Client: What surface does this binder cover on its target, the bacterial protein-N(pi)-phosphohistidine--D-fructose phosphotransferase?

Consultant: It covers a helix carrying both hydrophobic and charged side chains, the loop leading into that helix, and another loop that presents a methionine and a glutamate. Every structure and binding outcome here comes from computation rather than experiment.

Client: The target sequence is: MKIVAVTACPTGIAHTYMAADVLTKTAHQLGIQIQVETQGAMGIENLLTPQDIARADIVLIASDIEVEQRGRFTGSKIHCVTIEEVLINPTAVIQRCQEL

The starting design, an 82-residue minibinder, is: GISEDTREILKKILVKQFKKAKRANTLKMIKALNQLIRQVIEIFGIESELAKEVEKAIDSGKYSNDELLDMDEELIKEVLNN

Here is the predicted structure of the unmutated complex.
Amino acid sequence: MKIVAVTACPTGIAHTYMAADVLTKTAHQLGIQIQVETQGAMGIENLLTPQDIARADIVLIASDIEVEQRGRFTGSKIHCVTIEEVLINPTAVIQRCQEL
Amino acid sequence: GISEDTREILKKILVKQFKKAKRANTLKMIKALNQLIRQVIEIFGIESELAKEVEKAIDSGKYSNDELLDMDEELIKEVLNN
Repeated sequence: MKIVAVTACPTGIAHTYMAADVLTKTAHQLGIQIQVETQGAMGIENLLTPQDIARADIVLIASDIEVEQRGRFTGSKIHCVTIEEVLINPTAVIQRCQEL
Repeated sequence: GISEDTREILKKILVKQFKKAKRANTLKMIKALNQLIRQVIEIFGIESELAKEVEKAIDSGKYSNDELLDMDEELIKEVLNN
């Protein structure tokens, strides 16, 4: 299974990076392939390519705001969560992606 | 309190983002870096007089980008020692 994820938060910049890190670590522990783009005040990092999105089984949007370039995900299976949900229980977030 | 793992993640993020801001050398990136540092200071529960001074320096418009980056670097060192 392959997940592509986007984390974004306009006021909790630190939590955006924390969420990206815990998603990456948790997916690796579960043997799941993941790529995580971050959208913060310091810009977009690890920008997902059209190929990354097309190859993914699901798009995980972990954001407290509307993510930039959301149109890229039109037609994808999308799961939306908050940054807080990721930080509290990243395993449950990723397991939910597997169930959808 | 936050876990030791979370503290180490945030410290690594600050170092990485400092390098990004130094490379860009723009006021926009310096302000974003400062906001990130202040959020980490709050998360760590640090009371920092230097953080107050750096915020005033940024708001004053009196300092060059290099001077502001030096101030943010000193502030990051304070965080890394906690």

How do they meet?

Consultant: The binder uses its first two helices. Helix 1 runs past target Tyr17, Met18 and Asp21 and reaches Met42 and Glu45. Helix 2 meets target Ala41, Met42 and the stretch from Thr11 to Ala14. Each variant is built on the best design so far, called the parent, and compared with it.

Client: Is the effect of the binder mutation Gln17Ile on affinity positive, negative, or null?

Consultant: Negative, by prediction. Binder Gln17, in helix 1, rests against target Tyr17 and Met42 and hydrogen-bonds to Glu45. Isoleucine cannot make that bond, which may explain the loss, though the variant has no reliable bound model to confirm it. The starting design remains the parent.

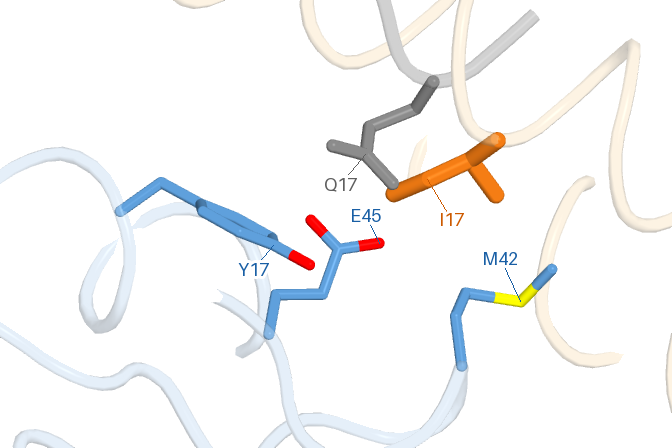
Gln17Ile is shown with target Tyr17, Met42 and Glu45, with the old side chain gray, the new one orange and the target residues blue. Here and below, any dashes link polar atoms that lie close in one sampled model; a bond that most other predictions lack is treated as absent in the text.

Client: Can the Leu10Glu variant out-bind the parent?

Consultant: No, it is predicted to fall far short. Leu10, in binder helix 1, lies against target Met18, pairing nonpolar side chains. The variant cannot be placed with confidence, but a charged glutamate would probably pay heavily to shed its water beside methionine. Leu10 stays.

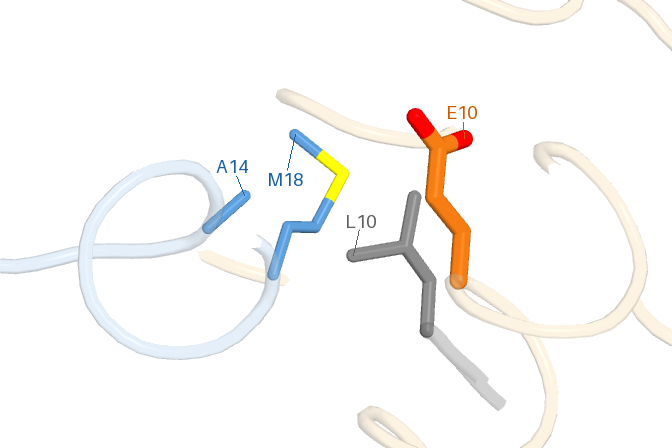
Leu10Glu is shown beside target Ala14 and Met18.

Client: Tell me whether Leu10Trp improves affinity for the target.

Consultant: No, computed affinity drops. Tryptophan is hydrophobic, like the leucine that contacts target Met18, but much larger and flatter. Its own contacts are uncertain here. Shape seems to matter as well as hydrophobicity, and the parent keeps leucine.

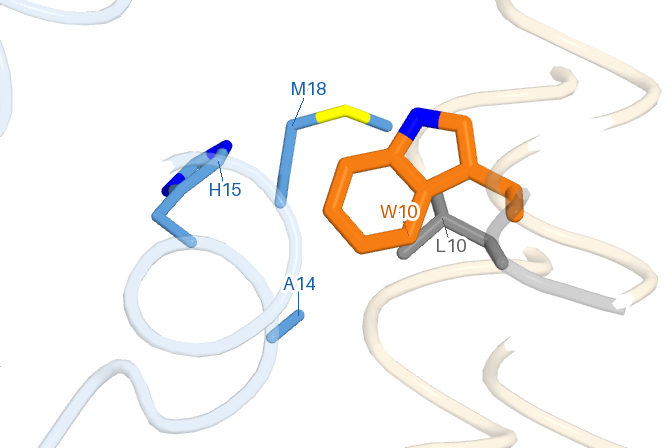
Leu10Trp is shown with target Ala14, His15 and Met18.

Client: Does Lys20Met/Leu33Gly impair binding?

Consultant: Yes, predicted binding is badly impaired. Lys20, in binder helix 1, forms a salt bridge with target Glu45 and a hydrogen bond to the backbone of Met42. Binder Leu33 leans on that same methionine from helix 2. No dependable arrangement emerges for the variant. Methionine removes the charge, while glycine removes the packing side chain and may destabilize its helix. Either could be responsible, and neither is kept.

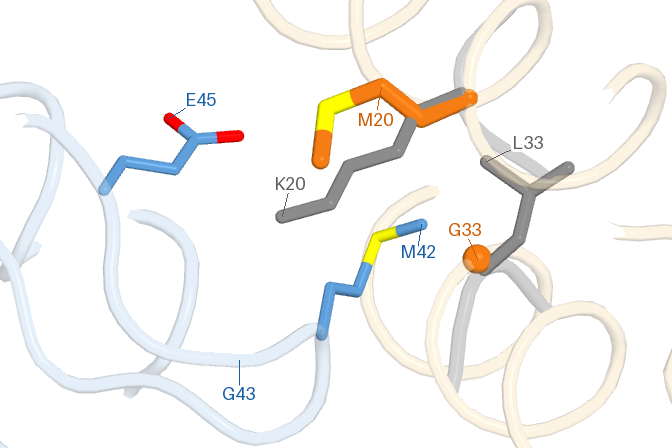
Lys20Met/Leu33Gly is laid onto the parent's pose, beside target Met42, Gly43 and Glu45.

Client: If the Met29Tyr variant were made, would it lose grip on the target?

Consultant: Yes, its grip would be expected to loosen. Met29, in binder helix 2, also touches target Met42. A flexible methionine may mould around that neighbor better than a rigid ring, although where the tyrosine sits is unresolved. Met29 stays.

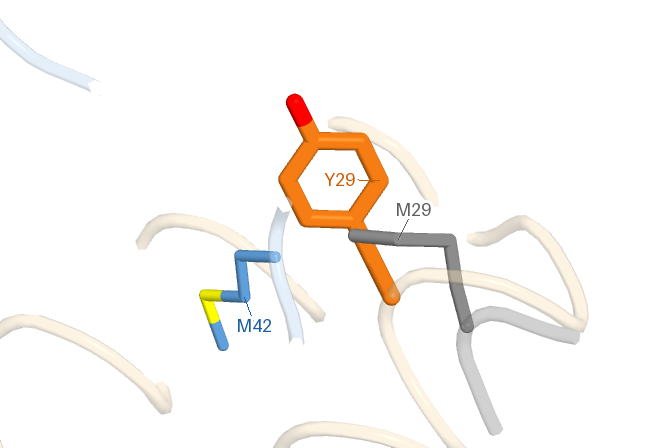
Met29Tyr is shown next to target Met42.

Client: Is the effect of Ile13Trp in the binder positive, negative, or null?

Consultant: Strongly negative for predicted affinity. The binder's Ile13, in helix 1, sits against target Tyr17. Tryptophan may be too bulky to let the helix settle there, but the modelled complex is too uncertain to show a specific clash. The parent is unchanged.

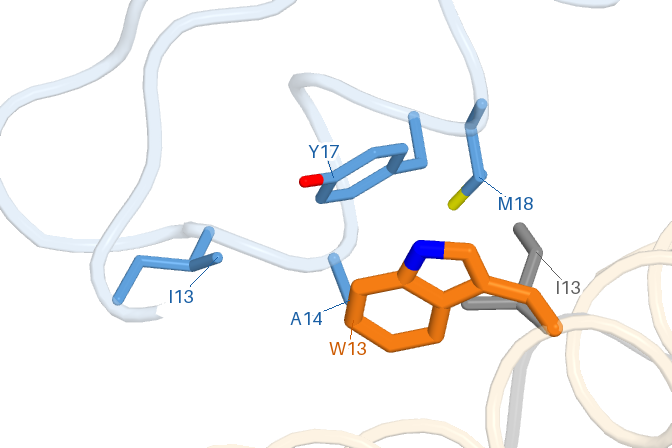
Binder Ile13Trp is shown with the target's Ile13, Ala14, Tyr17 and Met18.

Client: Can the Ile9Ser variant out-bind the parent?

Consultant: Yes, the prediction is that it can. In binder helix 1, Ile9 presses a nonpolar side chain against the charged target Asp21. Serine instead hydrogen-bonds to target Asp21 and Lys25. A small hydroxyl-bearing side chain probably suits this patch because it offers the charges a polar partner, where isoleucine only screens them from water. This variant becomes the parent.

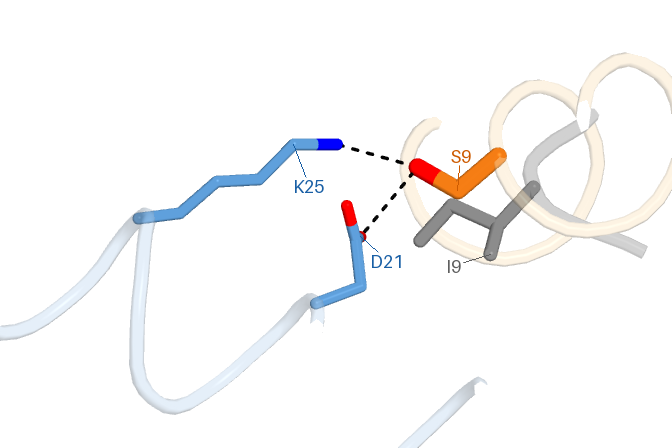
Ile9Ser is shown with target Asp21 and Lys25.

Client: Does Gln17Met/Leu36Val improve affinity?

Consultant: No, computed affinity drops sharply. In this parent, binder Gln17 hydrogen-bonds to target Tyr17 and Glu45, while Leu36 in binder helix 2 nestles against target Ile13, Ala14 and Tyr17. Methionine lacks glutamine's amide, and valine is shorter than leucine and less comfortable in a helix. Both are plausible costs, but they cannot be separated, and the variant's placement is unreliable. Both mutations are dropped.

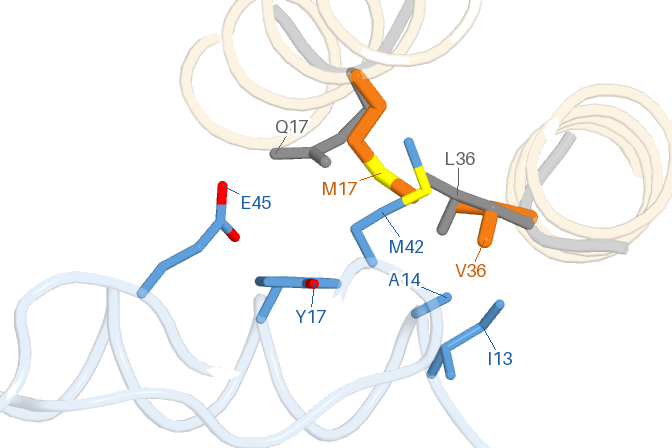
Gln17Met/Leu36Val is shown with target Ile13, Ala14, Tyr17, Met42 and Glu45.

Client: With Ser9 in the binder, does Leu10Trp impair binding?

Consultant: Yes, modelled binding is severely impaired. Leucine contacts target Met18, whereas tryptophan spreads across Ala14, Tyr17 and Met18. Binder Gln39 also shifts, gaining packing against target Ala14 and losing it against Gly12. The broader contact does not itself explain the loss; perhaps the large ring disturbs how the helices seat. Leucine is favored over tryptophan in both backgrounds and stays.

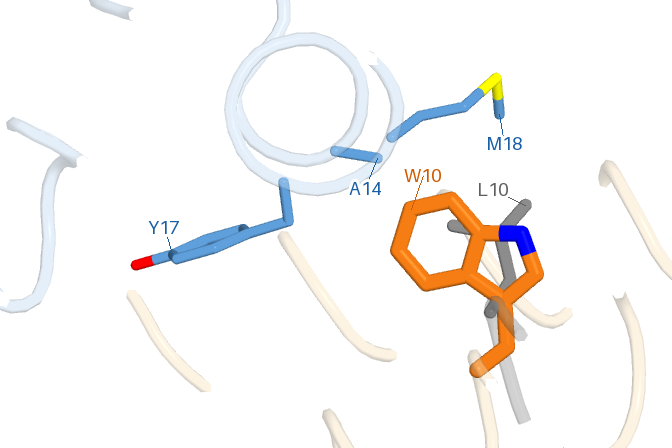
Leu10Trp is shown with target Ala14, Tyr17 and Met18.

Client: Would a Lys20Ser/Leu36Ala variant lose grip on the target?

Consultant: Yes, its predicted grip would loosen greatly. Serine is uncharged and probably too short to replace binder Lys20's links to target Glu45 and the Met42 backbone. Alanine removes most of the side chain that binder Leu36 sets against target Ile13, Ala14 and Tyr17. With no trustworthy bound structure and both changes made together, the blame cannot be divided. The parent stands.

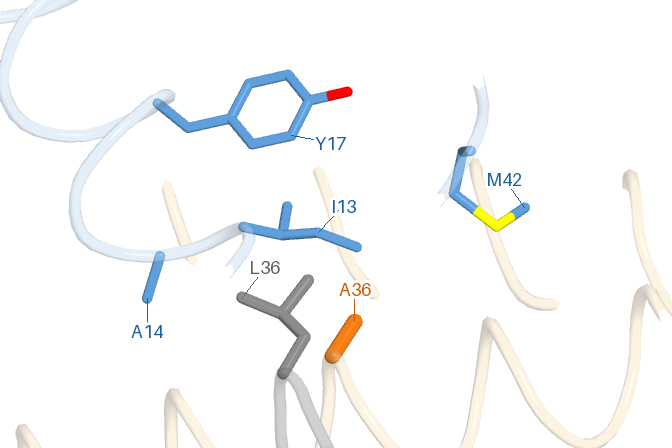
The Leu36Ala mutation is shown with target Ile13, Ala14, Tyr17 and Met42.

Client: Is the effect of Lys20Arg on affinity positive, negative, or null?

Consultant: Positive, as computed. Arginine preserves lysine's salt bridge with target Glu45 and its hydrogen bond to the Met42 backbone, and it also lies against Glu45. Its broad, flat charged group may fit this loop more fully than lysine's compact tip. Arg20 joins Ser9 in the new parent.

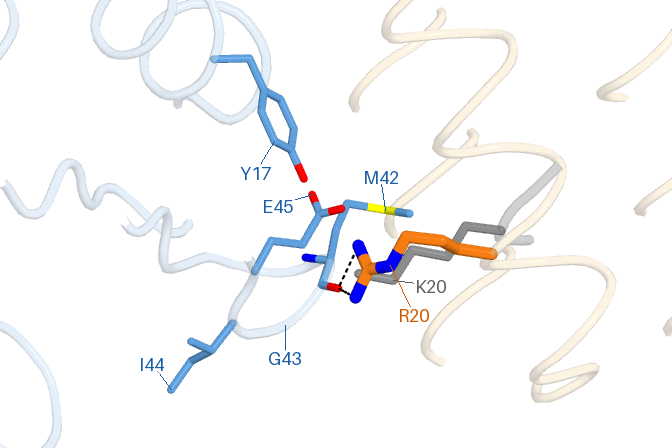
Lys20Arg is shown with target Tyr17, Met42, Gly43, Ile44 and Glu45.

Client: Can the Asp5Glu variant out-bind that parent?

Consultant: No, it is expected to fall short. Asp5, in binder helix 1, forms a salt bridge with target Lys25 but sits near the like charge of target Asp21. Glutamate keeps the bridge and rests against Lys25, while binder Ser9 loses its hydrogen bond to that lysine. The longer side chain may compete with serine for the same partner. Asp5 stays.

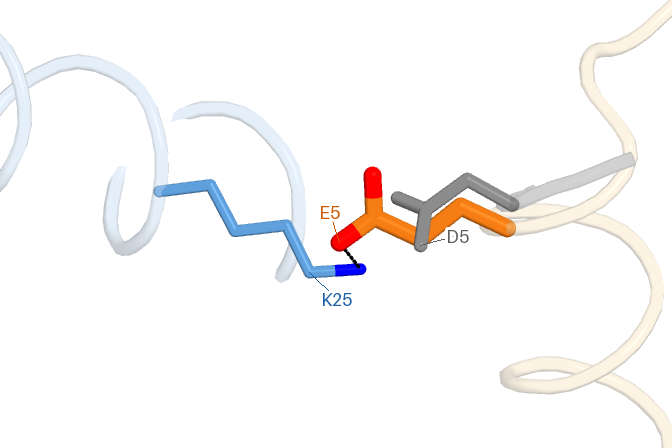
Asp5Glu is shown beside target Lys25.

Client: Tell me whether Gln17Trp improves affinity.

Consultant: No, predicted affinity falls steeply. Binder Gln17 combines packing against target Tyr17 and Met42 with hydrogen bonds to Tyr17 and Glu45. The variant has no well-defined bound position, but a bulky ring is unlikely to reproduce that geometry. Together with the isoleucine result, this suggests that the site prefers a slender polar side chain. Glutamine is retained.

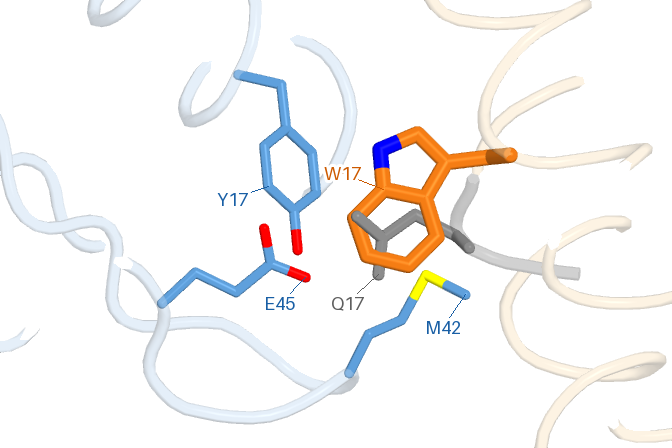
Gln17Trp is shown with target Tyr17, Met42 and Glu45.

Client: Does Ile13Leu in the binder impair binding?

Consultant: Yes, binding is predicted to weaken. Leucine touches target Tyr17 as isoleucine does, but binder Gln17 loses its hydrogen bond and packing with that tyrosine, and binder Leu36 loses contact with it too. Isoleucine's shape may hold the ring where these neighbors can reach it, so even a replacement of equal size has a cost. Isoleucine stays.

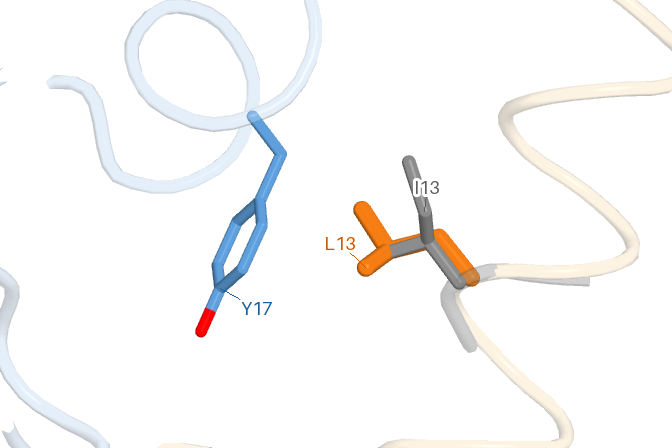
Binder Ile13Leu is shown against target Tyr17.

Client: If Thr6Met/Asp72Leu were made, would it lose grip?

Consultant: No, its modelled grip would tighten greatly. Thr6, in binder helix 1, only grazes target Met18, whereas the longer, nonpolar methionine settles against it. Binder position 72, in helix 4, makes no consistent target contact as either aspartate or leucine. The new packing is a plausible explanation, but an indirect effect of Asp72Leu is possible, and no variant separates them. Both mutations pass into the parent.

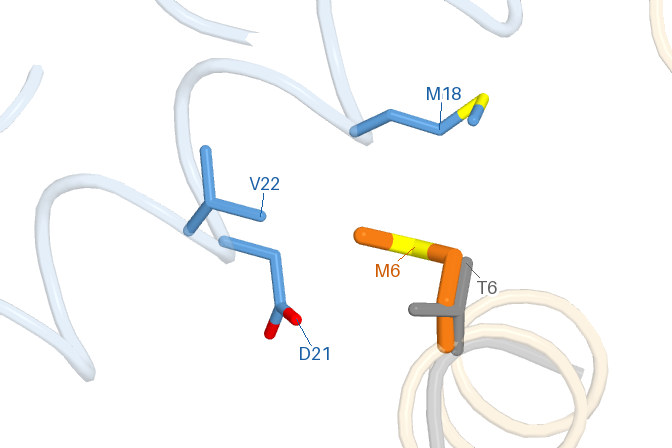
The Thr6Met mutation is shown with target Met18, Asp21 and Val22.

Client: Is the effect of Met6Leu/Gln39Glu positive, negative, or null?

Consultant: Negative for computed affinity. Leucine at binder position 6 keeps the contact with target Met18 and adds Val22. In binder helix 2, Gln39 hydrogen-bonds to the backbone of target Thr11, Ile13 and Ala14 and touches Gly12. Glutamate adds packing against target Ile13 but loses the Thr11 bond, probably because a carboxylate cannot donate a hydrogen bond as an amide can. That may be the cost, though the leucine could contribute. Neither is carried forward.

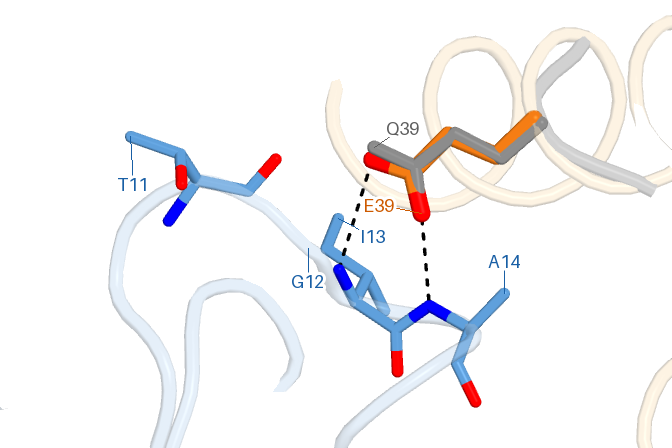
The Gln39Glu mutation is shown with target Thr11, Gly12, Ile13 and Ala14.

Client: Can the Ala32Leu variant out-bind the parent?

Consultant: No, by prediction it falls far short. Ala32, in binder helix 2, fits against target Ala41 and Met42. Leucine touches the same residues, but binder Leu36 loses contact with target Tyr17. The extra bulk may prop the helix away from the surface. Alanine stays.

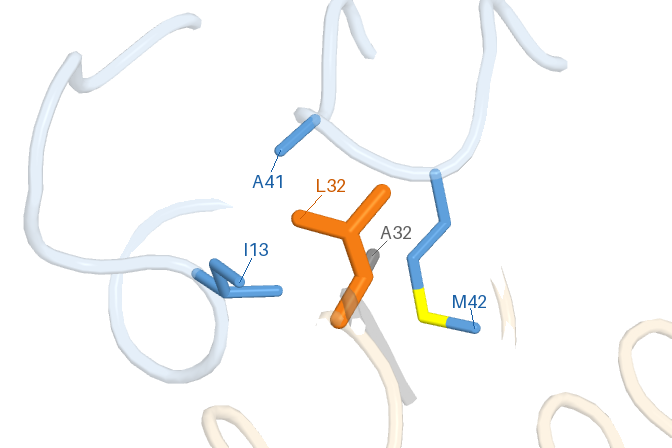
Ala32Leu is shown with target Ile13, Ala41 and Met42.

Client: Does Ile2Tyr improve affinity?

Consultant: No, expected affinity drops a long way. Ile2, in the binder's opening loop, just brushes target Met18. Tyrosine makes fuller contact with it and hydrogen-bonds to target His15, while binder Ser9 loses its bond to target Lys25. That loss may matter, but the contacts do not account for so large a drop. The parent keeps Ile2.

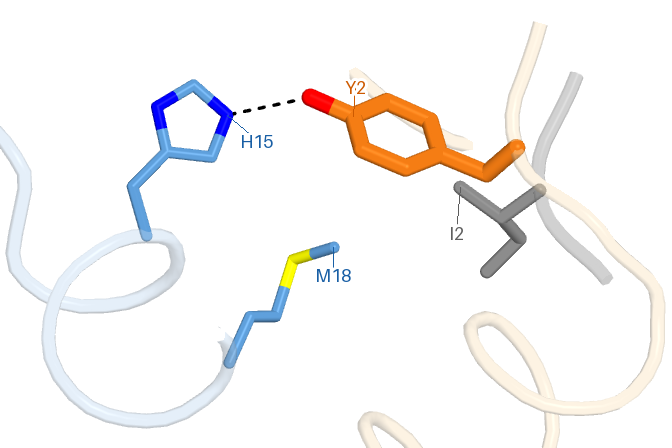
Ile2Tyr is shown with target His15 and Met18.

Client: Which design is best overall?

Consultant: The one carrying Thr6Met/Ile9Ser/Lys20Arg/Asp72Leu. It is predicted to bind far better than the start, and its interface is modelled with confidence. Its sequence is: GISEDMRESLKKILVKQFKRAKRANTLKMIKALNQLIRQVIEIFGIESELAKEVEKAIDSGKYSNDELLDMLEELIKEVLNN

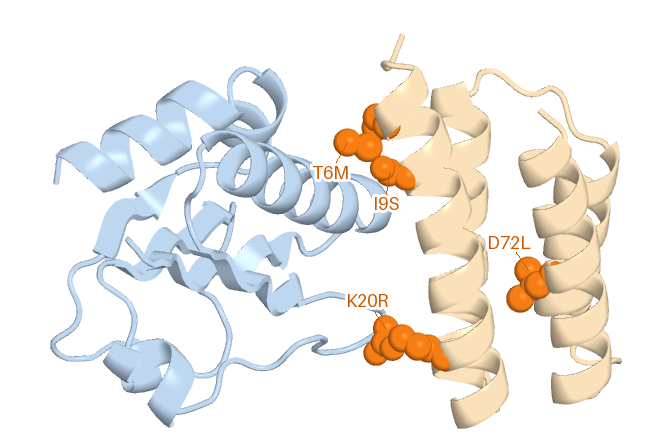
The whole final complex is shown with the target pale blue, the binder pale orange and the side chains that differ from the start as orange spheres.

Client: What does this target want from a binder?

Consultant: The predictions favor a closely fitted nonpolar center. Binder Met6 and Leu10 cover target Met18, and binder Ile13 and Leu36 meet target Tyr17. Binder Met29, Leu33 and a small Ala32 gather around target Met42.

Around that center, they favor matched polar partners. Binder position 9 suits a small hydroxyl facing target Asp21 and Lys25. Position 17 suits an amide linking target Tyr17 and Glu45, and position 20 an arginine reaching target Glu45 and the Met42 backbone. Binder Lys16 also pairs with that glutamate, and binder Gln39 bonds to the target backbone at Thr11, Ile13 and Ala14. The evidence for binder positions 6, 33, 36 and 39 is less direct, since they change only in paired mutations.

The predictions argue against a negative charge at binder position 10, nonpolar replacements at 17, and added bulk at 2, 10, 13, 29 or 32. They also disfavor mutations that keep or gain a local contact while breaking a neighbor's, especially around target Tyr17 and Lys25.